Researcher: The target is a MerR family transcriptional regulator from Bacteroidales, possibly just one domain: MRRTEKKYYKIGEVAEILHIPCSTLRFWEKKFTIIRPRRTEGYTRYYSLEDIEKIRMVWYLVKEKGLKLEAAEQQIRQNRRNVSKRHEVVERLKAMREELLKLEEAFASMQ

The starting binder is a nanobody, numbered sequentially along its chain: DVQLQASGGGSVQAGGSLRLSCVASQNFPIIYSRGWYRQVPGSQRERVALIIFDFQYLAGSVEGRFTISRDNAKNSIYLQMNNLKPEDSAVYYCRAPYGEYYWGQGTQVTVSS

Folding the sequences together gives this model.
């Protein structure tokens, strides 16, 4: 178990945290415009915790959900409230279901 | 389907302890990153703690006092808060990566001098 108060991480540290090879991280930086680690003097890449979370989401979409790289970035970009369009539809459907359940309860109570 | 329920807040005296819990729904896919955030009215939310696999981050202001942990069997994460200070007073939120852009319901923590 690894604990830290650091806010910024080098590519090797990110690779250890996420269990993703450095070569994959460099490749994804080239492919994804949403993955833009800061560069400082000497051009060393520094990743914030937010960057690490974005890379984790890309990993999830690509490796666990099977999206191609372009589709994964498109899905992340389209969610300006950090909610994908698919999640918005699912939330609307859940809200409709809850209202239907309330109506069913009301009818049941009318006897 | 992502539902997060944060609980365990309350009022305590400075130096006291509280344990916050965040339970995700049974159908929540376990995505190996979850965290705690806090917000004082009129300020931006700040990250307090984050857990990714076996990696843990804790903000410098709480290092040594707070501990984040996970119980995968209960689909839960916890924030153990010890030696609480008045500046820890805030609404605490939990967040998960699949609904990583959804905030859990907040729980109020109030620490008296």
């Amino acid at each position: 178990m690894r604990r830290t108060e650091k806010k910024y991480y080098k590519i090797g540290e990110v690779a250890e945290i996420l269990h993703i090879p450095c070569s994959t991280l460099r490749f994804w930086e080239k492919k994804f415009t949403i993955i833009r680690p800061r560069r400082t003097e000497g051009y060393t890449r520094y990743y914030s915790l937010e960057d690490i979370e974005k890379i984790r989401m890309v990993w999830y979409l690509v490796k666990e959900k099977g999206l191609k790289l372009e589709a994964a970035e498109q899905q992340i970009r389209q969610n300006r409230r950090n909610v994908s369009k698919r999640h918005e539809v699912v939330e609307r459907l859940k809200a409709m279901r809850e209202e239907l359940l309330k109506l069913e309860e009301a009818f049941a109570s009318m006897q | 389907d992502v539902q997060l329920q944060a609980s365990g807040g309350g009022s305590v005296q400075a130096g006291g302890s509280l344990r916050l819990s965040c339970v995700a729904s049974q159908n929540f896919p376990i995505i190996y990153s979850r965290g705690w955030y806090r917000q004082v009215p009129g300020s931006q939310r700040e990250r307090v703690a984050l857990i990714i696999f076996d990696f843990q981050y804790l903000a410098g202001s709480v290092e040594g006092r707070f501990t984040i942990s996970r119980d995968n069997a209960k689909n839960s994460i916890y924030l153990q808060m010890n030696n609480l200070k008045p500046e820890d007073s805030a609404v605490y939120y939990c967040r998960a990566p699949y609904g990583e852009y959804y905030w859990g319901q907040g729980t109020q923590v109030t620490v008296s001098s």

How does it sit?

Modeller: Its CDR2 runs alongside the target's N-terminal strand, pairing backbones with Arg2 and Thr4. Binder Arg47 and Arg95 form salt bridges with target Glu53 on a helix, while CDR1 and CDR3 touch target Tyr60. All structures and binding effects here are computed predictions, not experimental findings.

Researcher: In CDR3, what about tyrosine 102 to phenylalanine? The tyrosine rests against target Val83.

Modeller: It is predicted to be tolerated, with no gain, so the parent sequence stays. Phenylalanine only grazes Val83, and the hydroxyl seems dispensable.

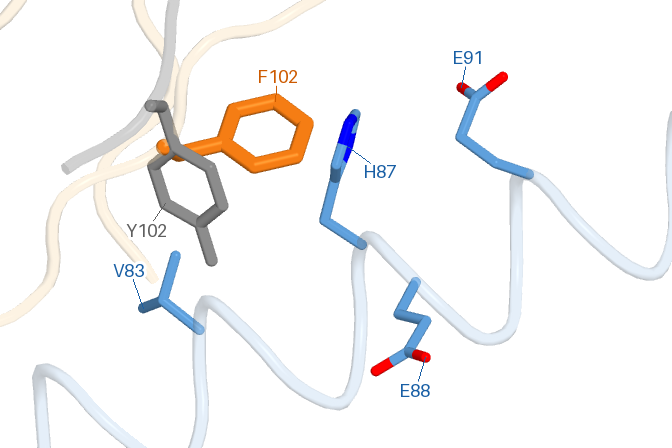
Tyrosine 102 to phenylalanine near target Val83 and His87, with the old side chain gray, the new one orange and target residues blue. In every panel, a dashed line is a polar contact in that particular model; the text goes by what most predictions agree on, which may be fewer bonds.

Researcher: And tyrosine 102 to threonine, at that same Val83 contact?

Modeller: This mutant is expected to bind about as well and is not kept. Threonine hardly reaches Val83, suggesting that the ring contributes little.

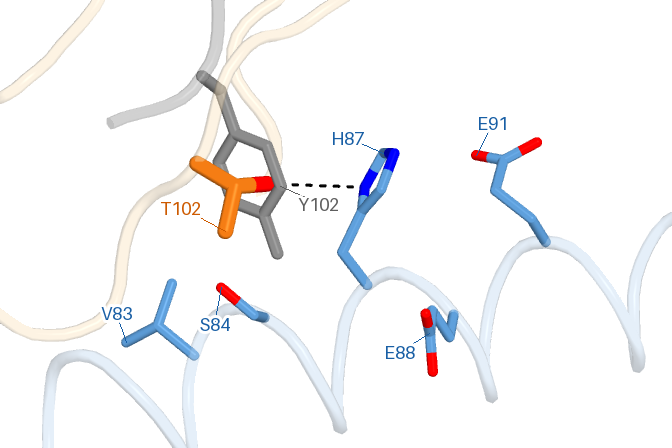
Tyrosine 102 to threonine, with target Val83, Ser84 and His87.

Researcher: What about tyrosine 32 to glycine with aspartate 54 to serine? In CDR1, Tyr32 brushes target Arg56 and Glu64; in CDR2, Asp54 pairs backbones with target Arg2.

Modeller: The pair is predicted to be damaging and is dropped. No reliable pose emerges, so contacts cannot explain why.

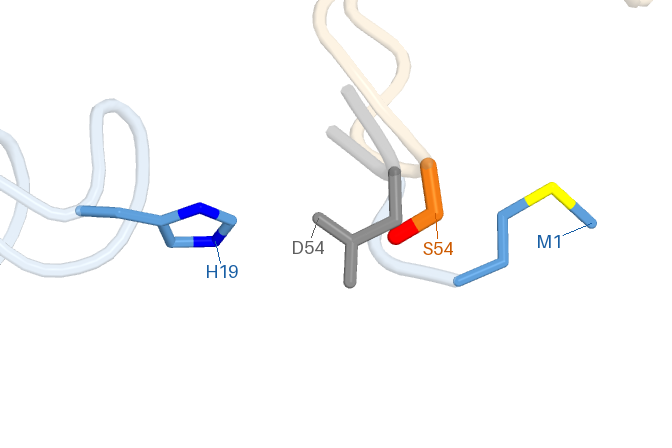
Aspartate 54 to serine, laid onto the parent's pose near target Met1 and His19.

Researcher: Take serine 33 to arginine with tyrosine 101 to asparagine. Ser33 lightly touches target Glu53 and Arg56, and Tyr101 skims target Val83.

Modeller: That mutant is expected to be a weaker binder, so the parent sequence stands. Its placement is uncertain, and neither substitution can be singled out.

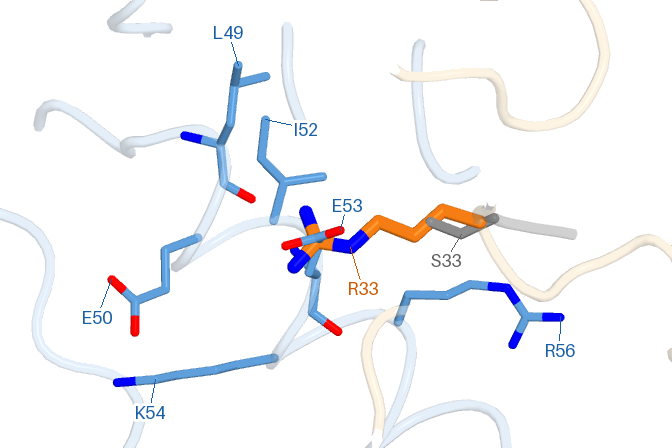
Serine 33 to arginine, laid onto the parent's pose near target Glu53 and Arg56.

Researcher: What of proline 97 to phenylalanine in CDR3? The proline scarcely meets target Met57.

Modeller: It is predicted to stabilize the complex, and the mutant becomes the parent sequence. The ring lies against target Glu53, Lys54 and Met57, probably covering helix surface that proline left open. Binder Glu100 gains a salt bridge with target Arg80, although binder Arg47 loses its bridge to Glu53.

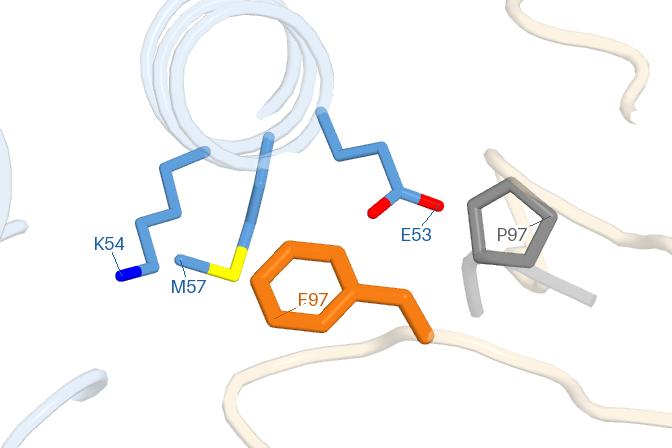
Proline 97 to phenylalanine, with target Glu53, Lys54 and Met57.

Researcher: And tyrosine 32 to phenylalanine? That tyrosine now leans on target Tyr60.

Modeller: The substitution is predicted to be tolerated without improving anything, and is not adopted. Phenylalanine keeps Tyr60 and adds target Met57, so either ring appears to serve.

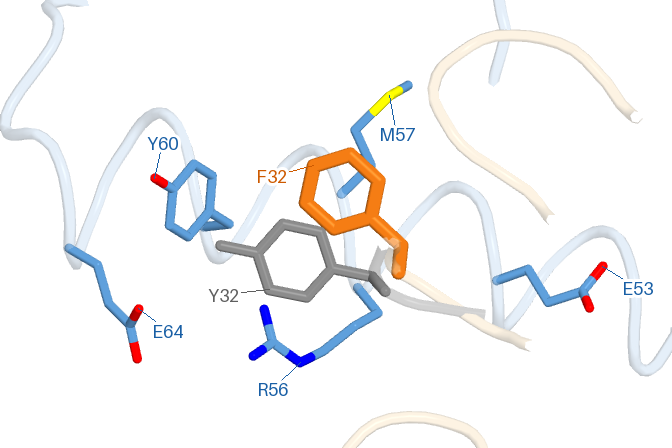
Tyrosine 32 to phenylalanine, with target Met57 and Tyr60.

Researcher: In CDR2, consider phenylalanine 55 to tryptophan with tyrosine 57 to arginine. Phe55 contacts target Tyr9 and Ile17, and Tyr57 contacts target Thr4, Glu5 and Leu49.

Modeller: Together they are predicted to destabilize the complex and are discarded. Tryptophan adds Leu49, while arginine leaves its old partners to hydrogen-bond with target Tyr9 and the Lys6 backbone. Those bonds may not repay the lost aromatic packing, though the larger tryptophan could also be responsible.

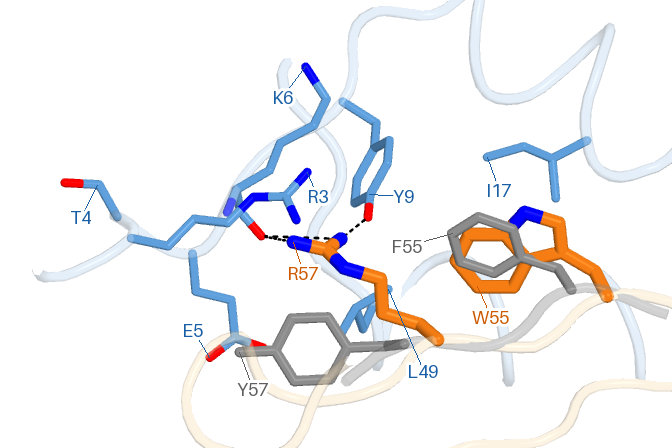
Phenylalanine 55 to tryptophan and tyrosine 57 to arginine, with target Lys6, Tyr9, Ile17 and Leu49.

Researcher: What about phenylalanine 97 to leucine, where the ring covers target Glu53, Lys54 and Met57?

Modeller: A weaker binder is expected, so Phe97 stays. Leucine touches the same residues, which leaves the difference unexplained; perhaps a broad, flat ring covers them better.

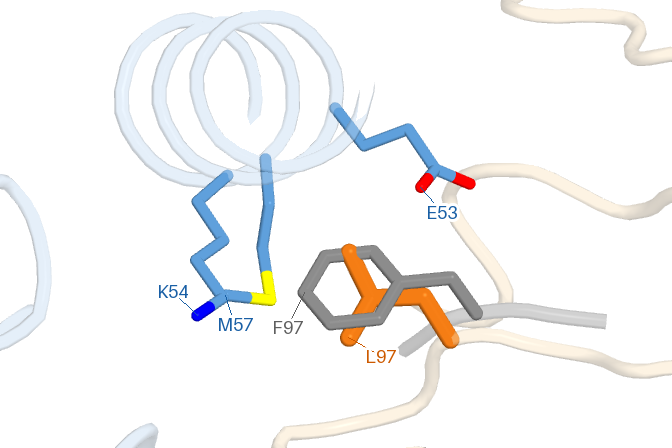
Phenylalanine 97 to leucine, with target Glu53, Lys54 and Met57.

Researcher: Take phenylalanine 55 to valine with tyrosine 57 to phenylalanine. Again, Phe55 meets target Tyr9 and Ile17, and Tyr57 meets target Thr4, Glu5 and Leu49.

Modeller: This pair is predicted to be advantageous and enters the parent sequence. Val55 contacts target Arg3 and Ile17, while Phe57 reaches Arg3, Tyr9, Ile17 and Leu49. Binder Arg47 also gains a salt bridge with target Glu5. The smaller valine may make room for the neighbouring ring on this largely hydrophobic patch, but their contributions cannot be separated.

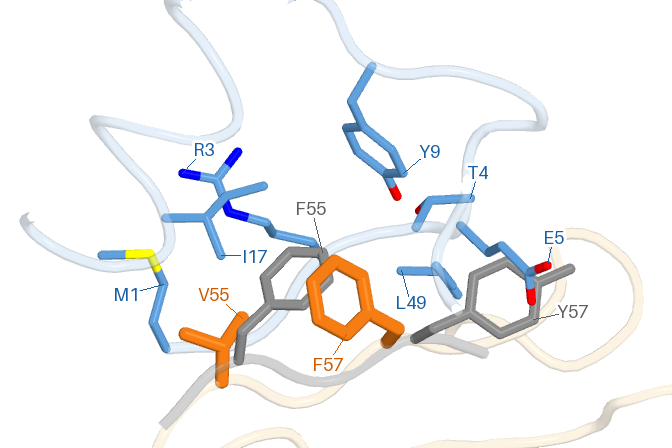
Phenylalanine 55 to valine and tyrosine 57 to phenylalanine, with target Arg3, Tyr9, Ile17 and Leu49.

Researcher: What about tyrosine 32 to phenylalanine with glycine 99 to phenylalanine? Tyr32 rests on target Tyr60, and Gly99 in CDR3 just brushes target Met57, Asn79 and Arg80.

Modeller: The mutant is expected to be a stronger binder, and both substitutions carry forward. Phe32 touches Met57 and Tyr60. Phe99 nestles among target Met57, Leu61, Ile76 and Asn79, with a backbone hydrogen bond to Arg80. Binder Phe53 also gains target Leu18 and Trp59. Since Phe32 alone made little difference in an earlier parent, filling the hydrophobic hollow at 99 is the likelier cause.

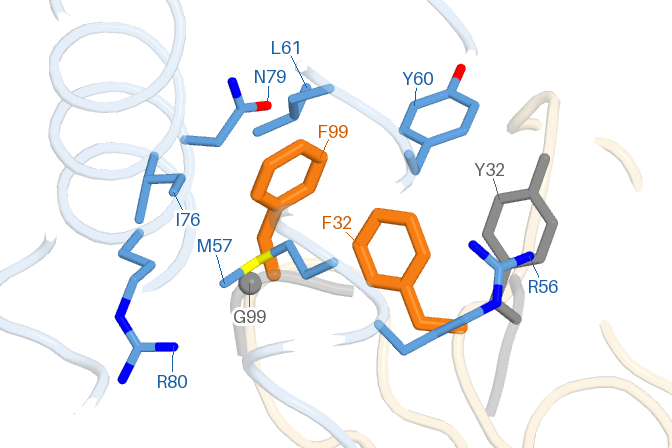
Glycine 99 to phenylalanine and tyrosine 32 to phenylalanine, with target Met57, Tyr60, Leu61 and Ile76.

Researcher: And phenylalanine 99 to isoleucine, in that hollow beside target Leu61 and Ile76?

Modeller: It is predicted to destabilize the complex, so Phe99 remains. Isoleucine keeps Met57, Asn79 and the Arg80 hydrogen bond but misses Leu61 and Ile76, and binder Phe53 loses its added contacts. The shorter, branched side chain apparently cannot reach far enough.

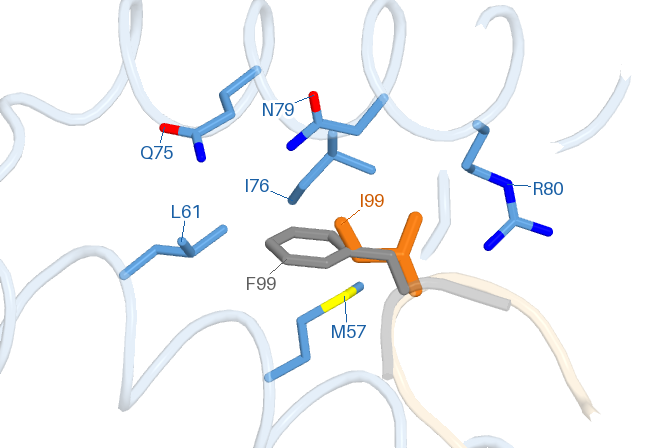
Phenylalanine 99 to isoleucine, with target Met57, Leu61, Ile76 and Asn79.

Researcher: What about serine 33 to tyrosine? The serine now hydrogen-bonds with target Glu53.

Modeller: That is predicted to be damaging, and serine is retained. Tyrosine bonds with target Arg56 instead, while binder Ile52 and Tyr101 lose their packing against Glu53. A bulky residue here probably disturbs the close fit around that glutamate.

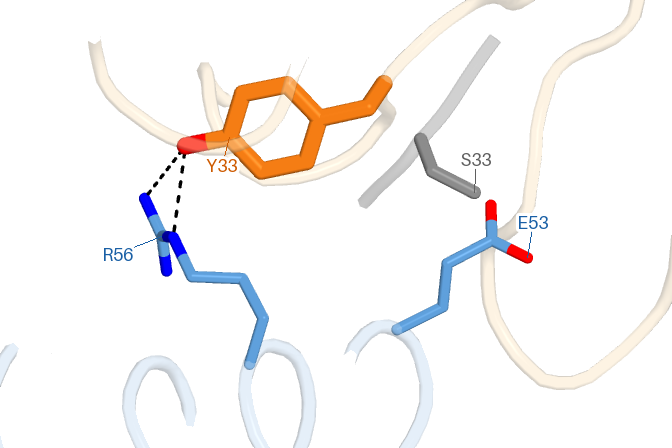
Serine 33 to tyrosine, with target Glu53 and Arg56.

Researcher: Consider glutamine 56 to glutamate with leucine 58 to tyrosine. In this parent, Gln56 pairs backbones with target Met1 and Arg3; Leu58 does so with Arg3 and Glu5, and touches Arg2.

Modeller: Both together are predicted to be tolerated, leaving the parent sequence unchanged. The pairing persists, Glu56 forms a salt bridge with target Arg2, and Tyr58 hydrogen-bonds to it. Binder Glu63 loses target Thr4, so gains and losses may cancel.

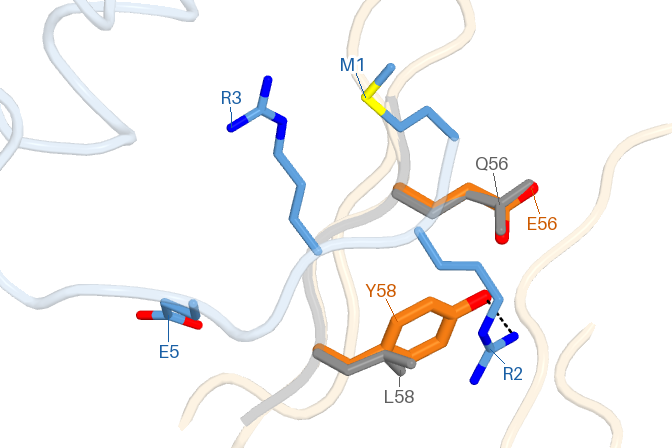
Glutamine 56 to glutamate and leucine 58 to tyrosine, with target Met1, Arg2, Arg3 and Glu5.

Researcher: And isoleucine 30 to asparagine with glutamine 56 to glutamate? Ile30 in CDR1 lies against target Tyr60, and Gln56 pairs with the target's strand.

Modeller: Predicted binding is about level, and neither is kept. Asparagine holds Tyr60 and adds a hydrogen bond, while Glu56 again bridges to target Arg2. Position 30 seems to accept a polar contact too.

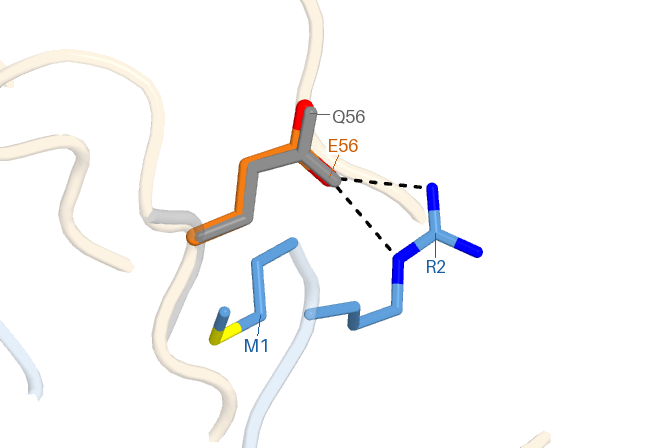
Glutamine 56 to glutamate, with target Met1 and Arg2.

Researcher: What about glutamine 56 to glutamate alone, where the backbone bonds to target Met1 and Arg3?

Modeller: It is predicted to be neutral, so glutamine stays. The backbone bonds survive and the Arg2 salt bridge forms, but water may compete for those charges and leave little net benefit.

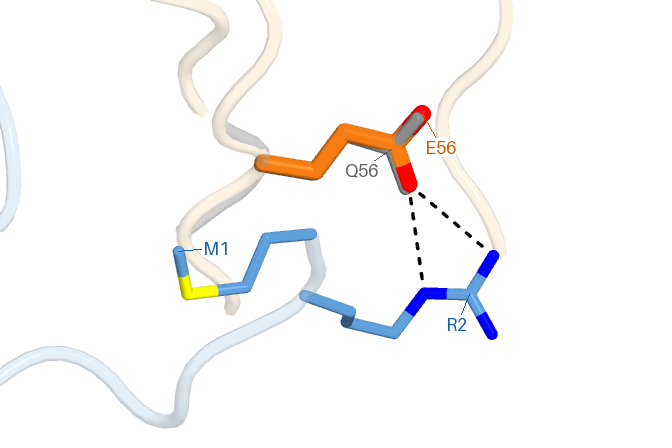
Glutamine 56 to glutamate on its own, with target Met1 and Arg2.

Researcher: Take aspartate 54 to lysine with glutamine 56 to glutamate. Both original residues bond to the backbone of target Met1, and Gln56 also to Arg3.

Modeller: This mutant is expected to bind much like the parent sequence, which stands. The backbone bonds hold and Glu56 bridges to target Arg2. Tolerance of a charge reversal at 54 suggests that its backbone matters more than its charge.

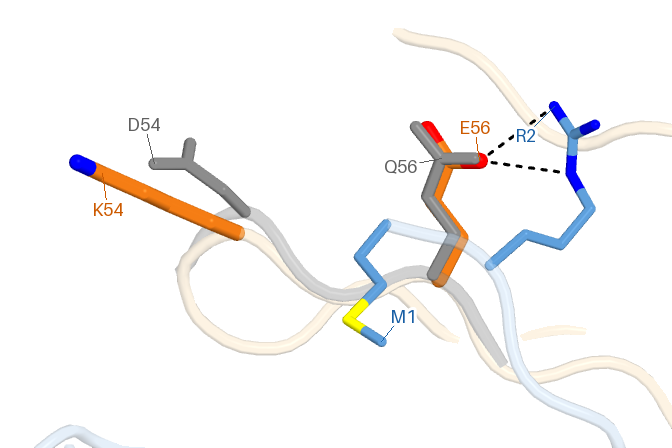
Aspartate 54 to lysine and glutamine 56 to glutamate, with target Met1 and Arg2.

Researcher: What about isoleucine 52 to tyrosine with arginine 95 to glutamate? Binder Ile52 contacts the target's own Ile52, Glu53 and Arg56, and Arg95 bridges to that Glu53.

Modeller: The pair is predicted to be severely damaging and is rejected. Tyr52 shifts toward target Ile17 and Leu18, keeping Arg56, while Glu95 has no lasting partner. Replacing a salt bridge with a like charge plausibly hurts, though the tyrosine's bulk may contribute.

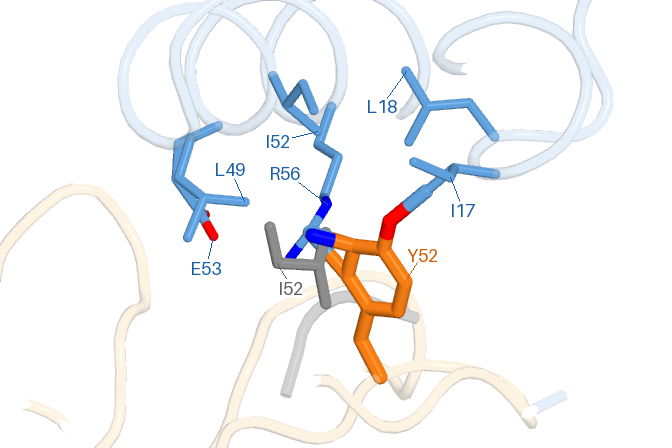
Isoleucine 52 to tyrosine, with target Ile17, Leu18, Glu53 and Arg56.

Researcher: And serine 33 to arginine with phenylalanine 53 to leucine? Ser33 bonds with target Glu53, and binder Phe53 lies against target Leu18, Arg56 and Trp59.

Modeller: A far weaker binder is expected, so the parent sequence holds. Arg33 gives up Glu53 and sits close to the similarly charged target Arg56, while Leu53 loses Trp59. Repulsion and reduced packing could both contribute.

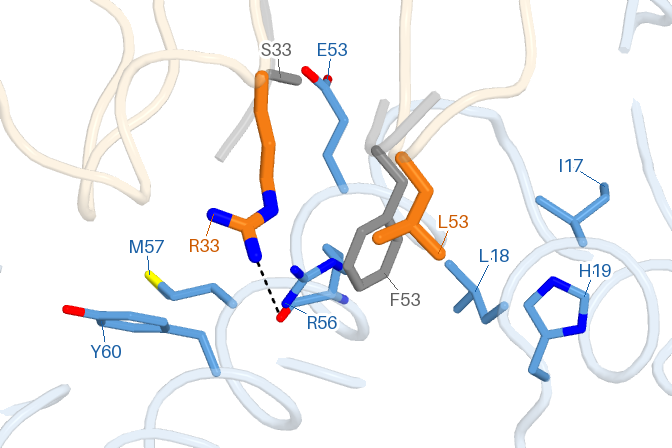
Serine 33 to arginine and phenylalanine 53 to leucine, with target Leu18, Glu53 and Arg56.

Researcher: Which design comes out best overall?

Modeller: The one carrying Phe32, Val55, Phe57, Phe97 and Phe99. It has a confidently modelled interface and is expected to be a far stronger binder than the starting nanobody: DVQLQASGGGSVQAGGSLRLSCVASQNFPIIFSRGWYRQVPGSQRERVALIIFDVQFLAGSVEGRFTISRDNAKNSIYLQMNNLKPEDSAVYYCRAFYFEYYWGQGTQVTVSS

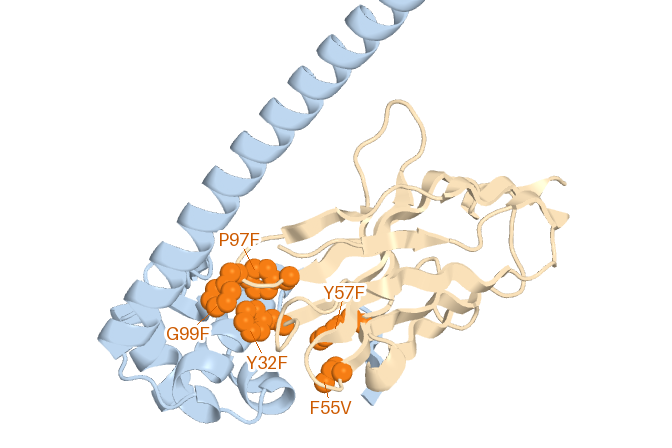
The final complex, with the target pale blue, the binder pale orange and side chains that differ from the start as orange spheres.

Researcher: What does this target want from a binder?

Modeller: The predictions favor hydrophobic packing on its helices, alongside backbone pairing between CDR2 and its N-terminal strand. In the binder, they favor phenylalanine at 97 over target Met57, and at 99 reaching target Leu61 and Ile76. Val55 with Phe57 suits the target's Tyr9, Ile17 and Leu49 patch, and either tyrosine or phenylalanine serves at 32.

They also favor keeping small, polar Ser33 and positive Arg95 facing target Glu53. Binder Ile52 and Phe53 look worth preserving, though they and Arg95 change only in paired substitutions. Extra polar bonds to target Arg2 and substitutions at binder 102 bring no predicted gain. The things to avoid are bulk at 33, smaller aliphatic replacements at 97 or 99, tryptophan 55 combined with arginine 57, and probably like charges beside target Glu53 or Arg56.